The starting design was an 85-residue helical minibinder set against the flagellar biosynthesis protein FlgN from Eubacteriales. Its long second helix lay along the target's helices and made most of the contacts, with its first and third helices adding more on either side.

Target sequence: MESLFLELKNALEKQMQTMKQLLYTAREHNRALRQLDINLLNSTLKKEEELAATLSRQDQARKNTTSGLAEKLGLPDDVSLSQFTDTAPSGIIGELNAIRESMKSMALELDEINALNESLTKQAMRVNEMILRIFTQTGKAYSPAGKKVEEPLKLSLLDKKV

Starting binder sequence: MKLKELLEEIREEIKRLEKYGPKSPEAKEYLELLKELEKAVEKLIDIFENAMVRIAYIQPLLYSIADLDFGDDDEIYEYFKKYRR

Predicted starting complex, target first:
Amino acid sequence: MESLFLELKNALEKQMQTMKQLLYTAREHNRALRQLDINLLNSTLKKEEELAATLSRQDQARKNTTSGLAEKLGLPDDVSLSQFTDTAPSGIIGELNAIRESMKSMALELDEINALNESLTKQAMRVNEMILRIFTQTGKAYSPAGKKVEEPLKLSLLDKKV
Amino acid sequence: MKLKELLEEIREEIKRLEKYGPKSPEAKEYLELLKELEKAVEKLIDIFENAMVRIAYIQPLLYSIADLDFGDDDEIYEYFKKYRR
């Protein structure tokens, strides 16, 4: 009843806060890719892993709360959140709608940034492969004949950045 | 999978040089370079594959969250289609 709707609101608020952190972290992920900052990239990946795991658990908890509400109200298990607004206590309807709209907006923005990050990751992989093949071609001039063509570039700079 | 192909090429060259032994200071320096390169390529593959995994893992969560508003699969699809590339 009212307590179940409050439980739903609390579950959605937790998801919303995790979504905000994930969105911020995804923007930092994008910046790391654009700046080729491997240290920042690695730290944002670790944070994204933590936040995604948290969001997954929160999403399951919300689904359980939604399912309990649907059962108590005699509604199908697959009802949307909008279908609960007709039965929610008047003091909660406005809050649930605001949270719903905020989460929808963040999901759209996060999907957009994820698509950009995917494209930039694929580009970074191609660029790095190209650069590293130059090193291997330079090195082949030394082996097995031992005759050099040009001095190879040092990879210690790449190692230090990781 | 070009980086993984490059890693295999580096590993094969290391095996070849270790089997026959580097015969010159230049060949010995090249073997050391290859070992450094192997480590660097392994780290890059790990980082970028983790980035792809995180992107892929997040996507189903976004669909589940969007389902809060949509009961129509076509609306969910259209909602994300215009931002997918």

Binder F48 packed against target T121, A124 and M125, while binder I58, L61, L62 and I65 continued a hydrophobic stripe along the same helix. Salt bridges joined binder E9 to target R133 and binder R54 to target E49. All structures and binding effects here came from computation, not measurement. Each trial mutated the best design so far and was compared with it.

## Trial 1: N50R

N50R made the design less likely to bind, by the model. In the second helix, the asparagine had only grazed target L45. Arginine hydrogen-bonded to target N42, while binder F70 lost its packing on target K104. The new bond evidently did not compensate, and the mutation was dropped.

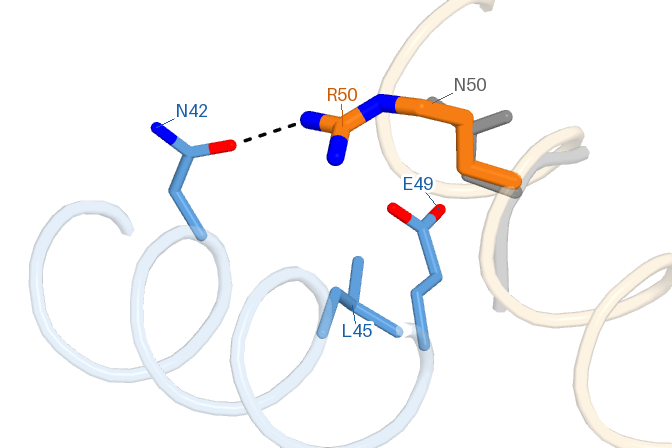
N50R near target N42, L45 and E49, with the old side chain gray, the new one orange and target residues blue. Each close-up shows one of several predicted models, with close polar atoms joined by dashes; the text counts only contacts that most of the models share.

## Trial 2: Y30R

With Y30R, the model judged binding more likely. The tyrosine, early in the second helix, had rested on target G139 and S143. Arginine instead hydrogen-bonded to the backbone of target T136, suggesting that a long, flexible donor suited this spot better than a ring. R30 was kept.

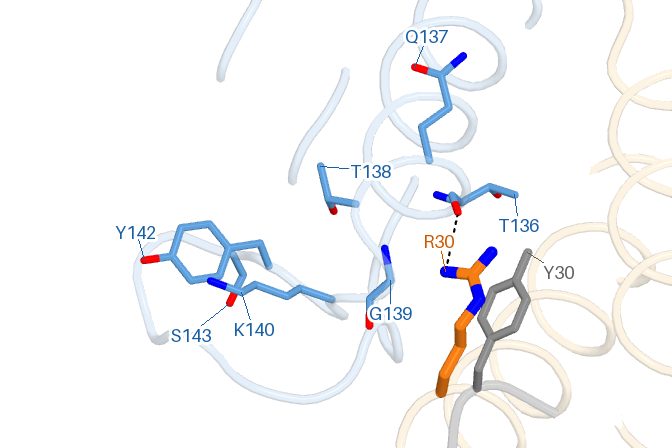
Y30R beside target T136, G139 and S143.

## Trial 3: K2E + L68D

K2E + L68D left the predicted chance of binding about the same. Binder residue 68 traded packing on target R62 for salt bridges with R62 and K63, but sat near the like charge of target D59. Binder E2 similarly approached target E129. Attraction and repulsion may have cancelled, and neither mutation was retained.

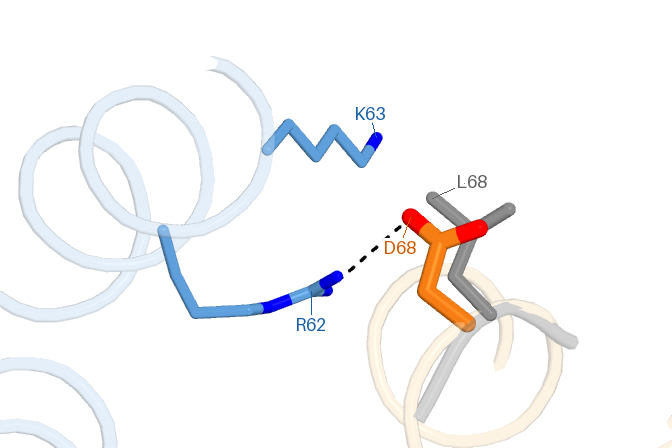
L68D with target R62 and K63.

## Trial 4: L61F

L61F made binding far less likely, by the model. The leucine had packed on target A52, L55 and S56. With phenylalanine there was no reliably predicted complex, so no new contacts could explain the drop. The ring may have been hard to accommodate in this design, and leucine stayed.

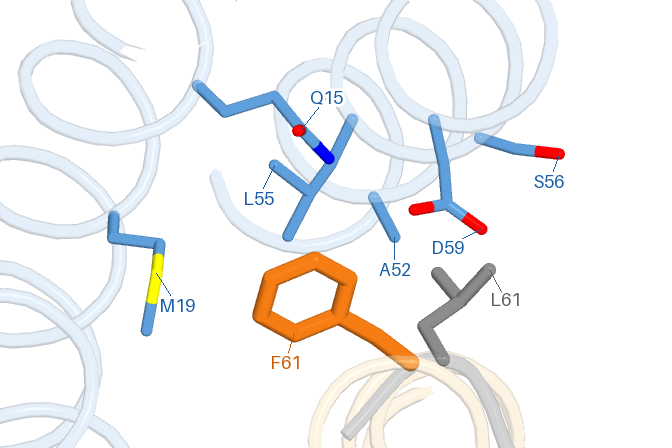
L61F among target A52, L55, S56 and D59.

## Trial 5: L61I

The model rated L61I less likely to bind. Isoleucine kept target L55 and S56 but lost A52, and binder Y83 came off target E112. Since the two side chains are the same size, branching next to the backbone may have fitted less well. Leucine again stayed.

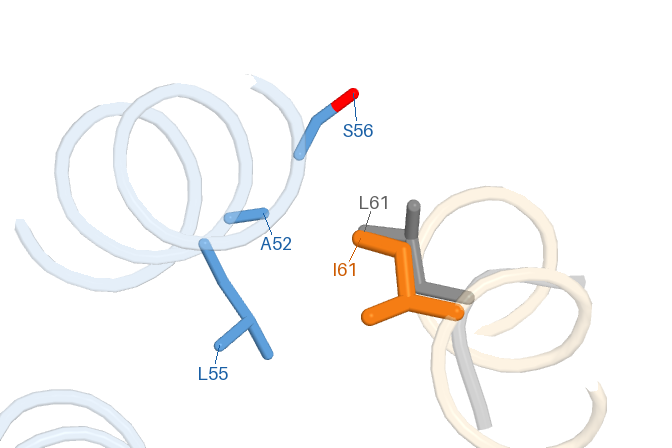
L61I with target A52, L55 and S56.

## Trial 6: F48Y

F48Y made little difference to predicted binding. Tyrosine preserved the ring's packing on target T121, A124 and M125, reached L41, and hydrogen-bonded to N128. The site apparently had room for a hydroxyl without rewarding it, and F48 remained.

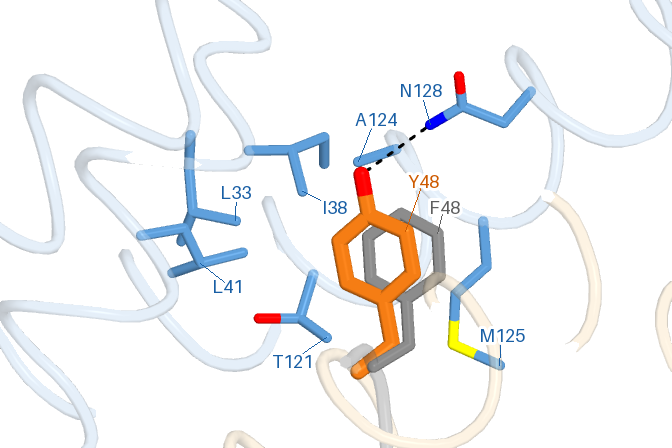
F48Y with target L41, T121, A124, M125 and N128.

## Trial 7: K2P + D69L

Together, K2P + D69L gave a design more likely to bind, by the model. Binder D69 had hardly reached target R100. Leucine packed on target R100, M103 and K104 and made a backbone hydrogen bond to R100, plausibly exploiting the methionine and the greasy stems of the basic residues. Proline settled on target E129, which lysine had only brushed, and binder D74 gained a salt bridge to target K104. Both mutations were carried forward, their contributions unseparated.

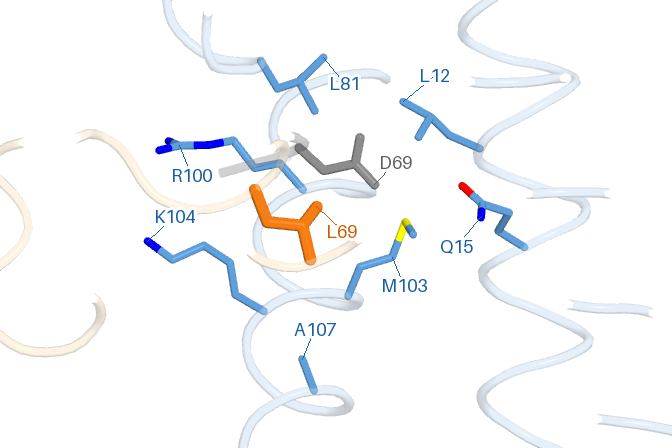
D69L against target R100, M103 and K104.

## Trial 8: L68G

L68G raised the modelled likelihood of binding. Glycine gave up the leucine's packing on target R62 and L81 but kept the backbone-to-backbone hydrogen bond with L81. Further along, binder I55 engaged target N114, while binder Q59 lost its bond to target D111. Removing the side chain may have let the end of the helix settle more comfortably. G68 was kept.

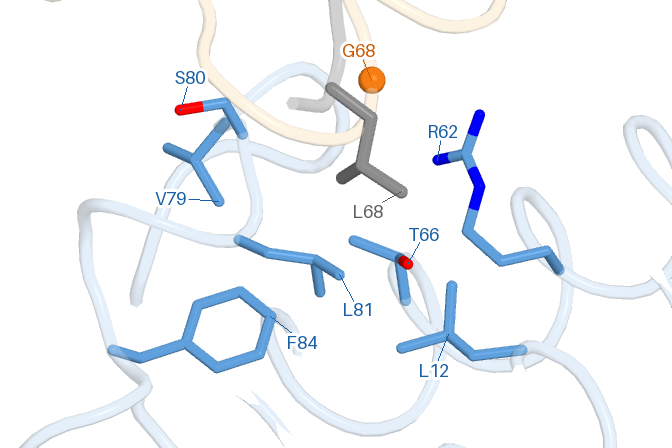
L68G near target R62, S80 and L81.

## Trial 9: I76V

After I76V, the design was about as likely to bind, by the model. Both side chains packed on target K104 from the third helix, so the extra carbon seemed dispensable despite some shifts in neighboring contacts. Isoleucine was retained.

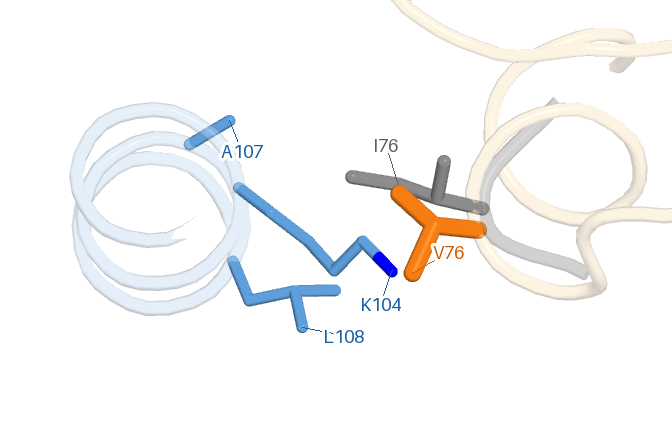
I76V beside target K104, A107 and L108.

## Trial 10: M1K + E36M

M1K + E36M produced no clear change in predicted binding. Lysine lost the terminal methionine's packing on target M125, and binder position 36 made no consistent contact as either residue. Both positions seemed peripheral, and neither mutation was adopted.

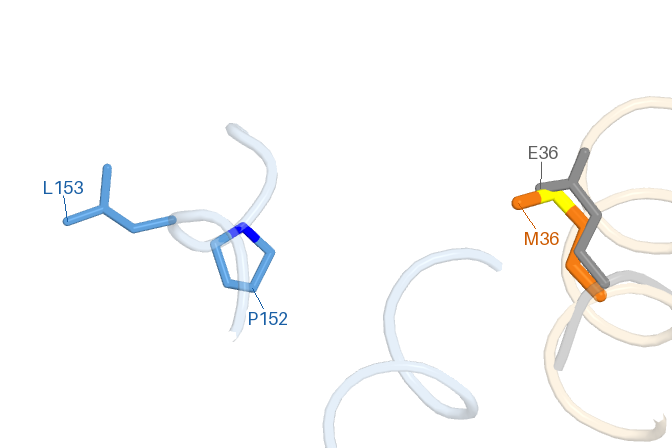
E36M with target P152 and L153.

## Trial 11: R54I + Q59R

The model found R54I + Q59R more likely to bind. Isoleucine surrendered the salt bridge to target E49 but packed on L45, E48 and E49. Arginine at binder position 59 formed a salt bridge with target E118, which glutamine had scarcely touched. The pair thus moved a positive charge to another acidic partner and extended the hydrophobic stripe. Either could have driven the gain, and both were kept.

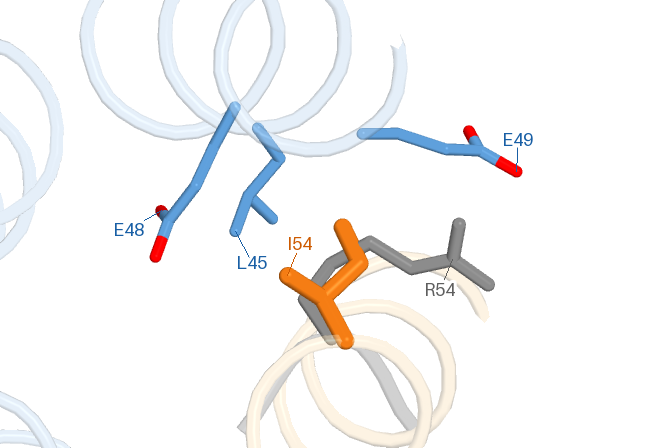
R54I against target L45, E48 and E49.

## Trial 12: F70Y

Predicted binding held level with F70Y. The ring still packed on target R100 and K104, and the backbone bond to S82 persisted. New hydrogen bonds to target E101 and S80 brought no evident benefit, perhaps because water competes for such partners. F70 stayed.

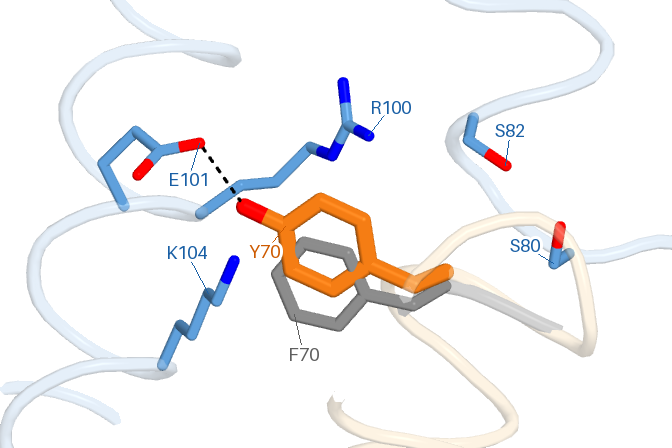
F70Y with target S80, S82, R100, E101 and K104.

## Trial 13: L33H

L33H left the design no more or less likely to bind, by the model. The leucine had packed on L153 in a target loop, whereas histidine only skimmed target F135 and G139. The loop contact apparently mattered little, and the mutation was set aside.

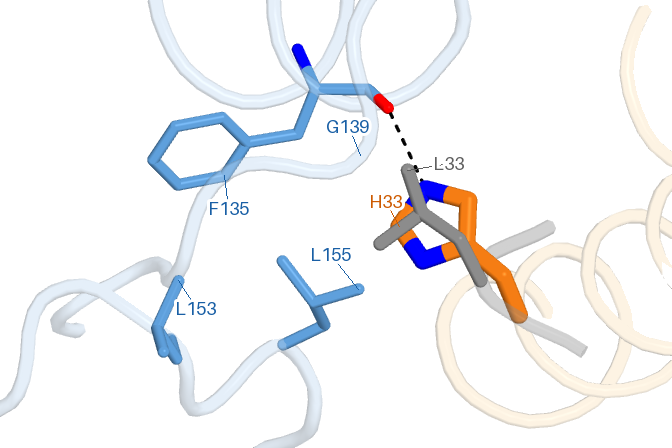
L33H near target F135, G139 and L153.

## Trial 14: L6E

With L6E, the modelled chance of binding was essentially unchanged. Like leucine, glutamate packed on target L132 and R133. It also formed a salt bridge with R133, but binder E9 lost its own, and the new charge lay near target E129. This looked like an exchange without net gain, so L6 remained.

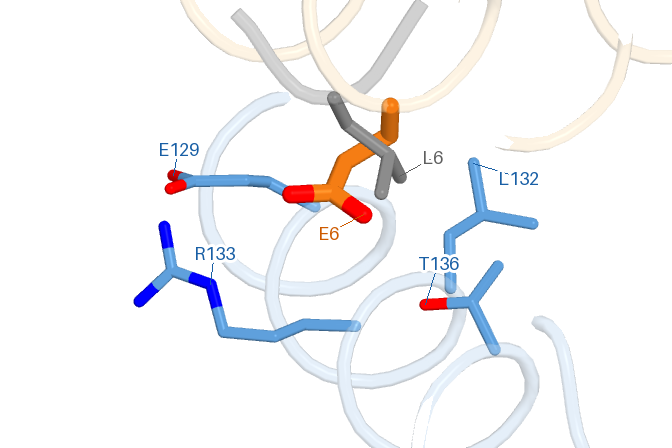
L6E among target E129, L132 and R133.

## Trial 15: L61F + G71K

L61F + G71K came out about as likely to bind as the best design so far, by the model. Phenylalanine packed on target L55 but lost the leucine's contact with S56, while lysine, in a binder loop, packed on target S80, which glycine had barely met. The ring that fared so poorly in trial 4 was tolerated here, whether through G71K or the mutations accumulated since. Neither change was kept.

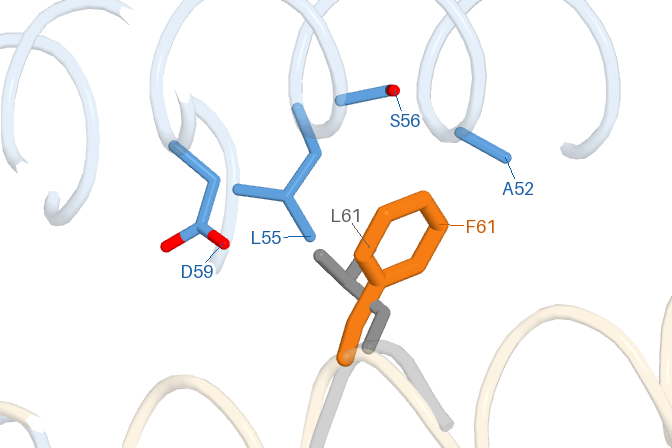
L61F with target A52, L55, S56 and D59.

## Trial 16: L33F

The model saw little change in binding from L33F. Phenylalanine packed on target F135 in place of the leucine's partner, L153. As with histidine, binder I10 lost target T136. Position 33 appeared permissive, and leucine was left in place.

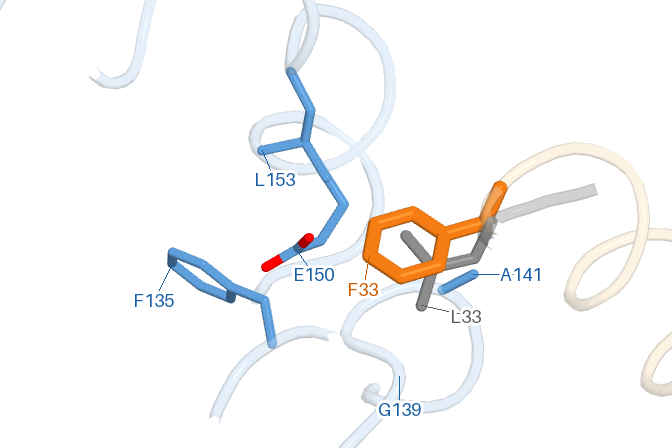
L33F near target F135, G139 and L153.

## Trial 17: I76V

I76V, tried again on the updated design, once more left predicted binding about level. Valine preserved the packing on target K104, and binder I65 picked up target D59. The smaller side chain again seemed sufficient but no better, and was not adopted.

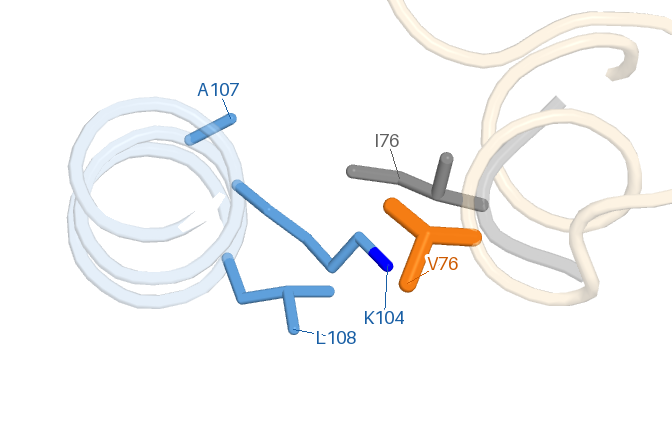
I76V with target K104, A107 and L108.

## What the target wants

The best design overall came from trial 11 and carried K2P + Y30R + R54I + Q59R + L68G + D69L. By the model, it was far more likely to bind than the start.

Final binder sequence: MPLKELLEEIREEIKRLEKYGPKSPEAKERLELLKELEKAVEKLIDIFENAMVIIAYIRPLLYSIADGLFGDDDEIYEYFKKYRR

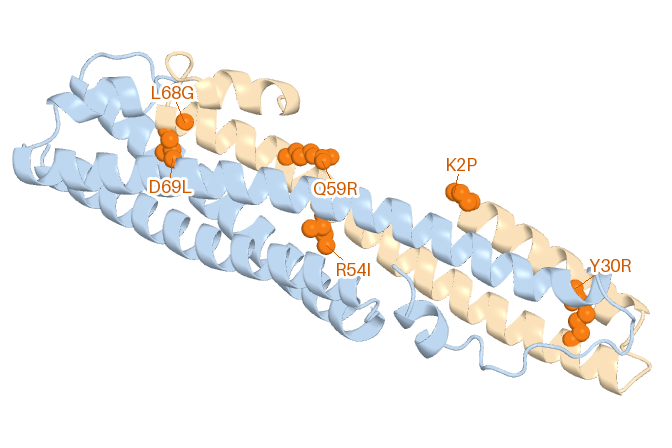
The final complex, with the target pale blue, the binder pale orange and side chains that differ from the start as orange spheres.

The predictions favor a long hydrophobic stripe on the binder's second helix: an aromatic ring at 48 against target T121, A124 and M125, leucine at 61 against target L55 and S56, and aliphatic residues at the untested positions 47, 55, 58, 62 and 65. Near the helix's end they favor glycine at 68, bonded backbone to backbone with target L81, then leucine at 69 against target M103 and a ring at 70 against target R100 and K104. Around this core, they favor arginine at 30 for the backbone of target T136, and isoleucine at 54 with arginine at 59, the latter facing target E118. Support for 54, 59, 69 and proline at 2 came only from paired mutations.

The predictions argue against arginine at binder position 50 and isoleucine at 61, and make phenylalanine at 61 a risk that depends on context. Positions 6, 33 and 76 tolerated the substitutions tried. Extra hydroxyls on the rings at 48 and 70, or acidic residues placed near target E129 and D59, offered no predicted gain.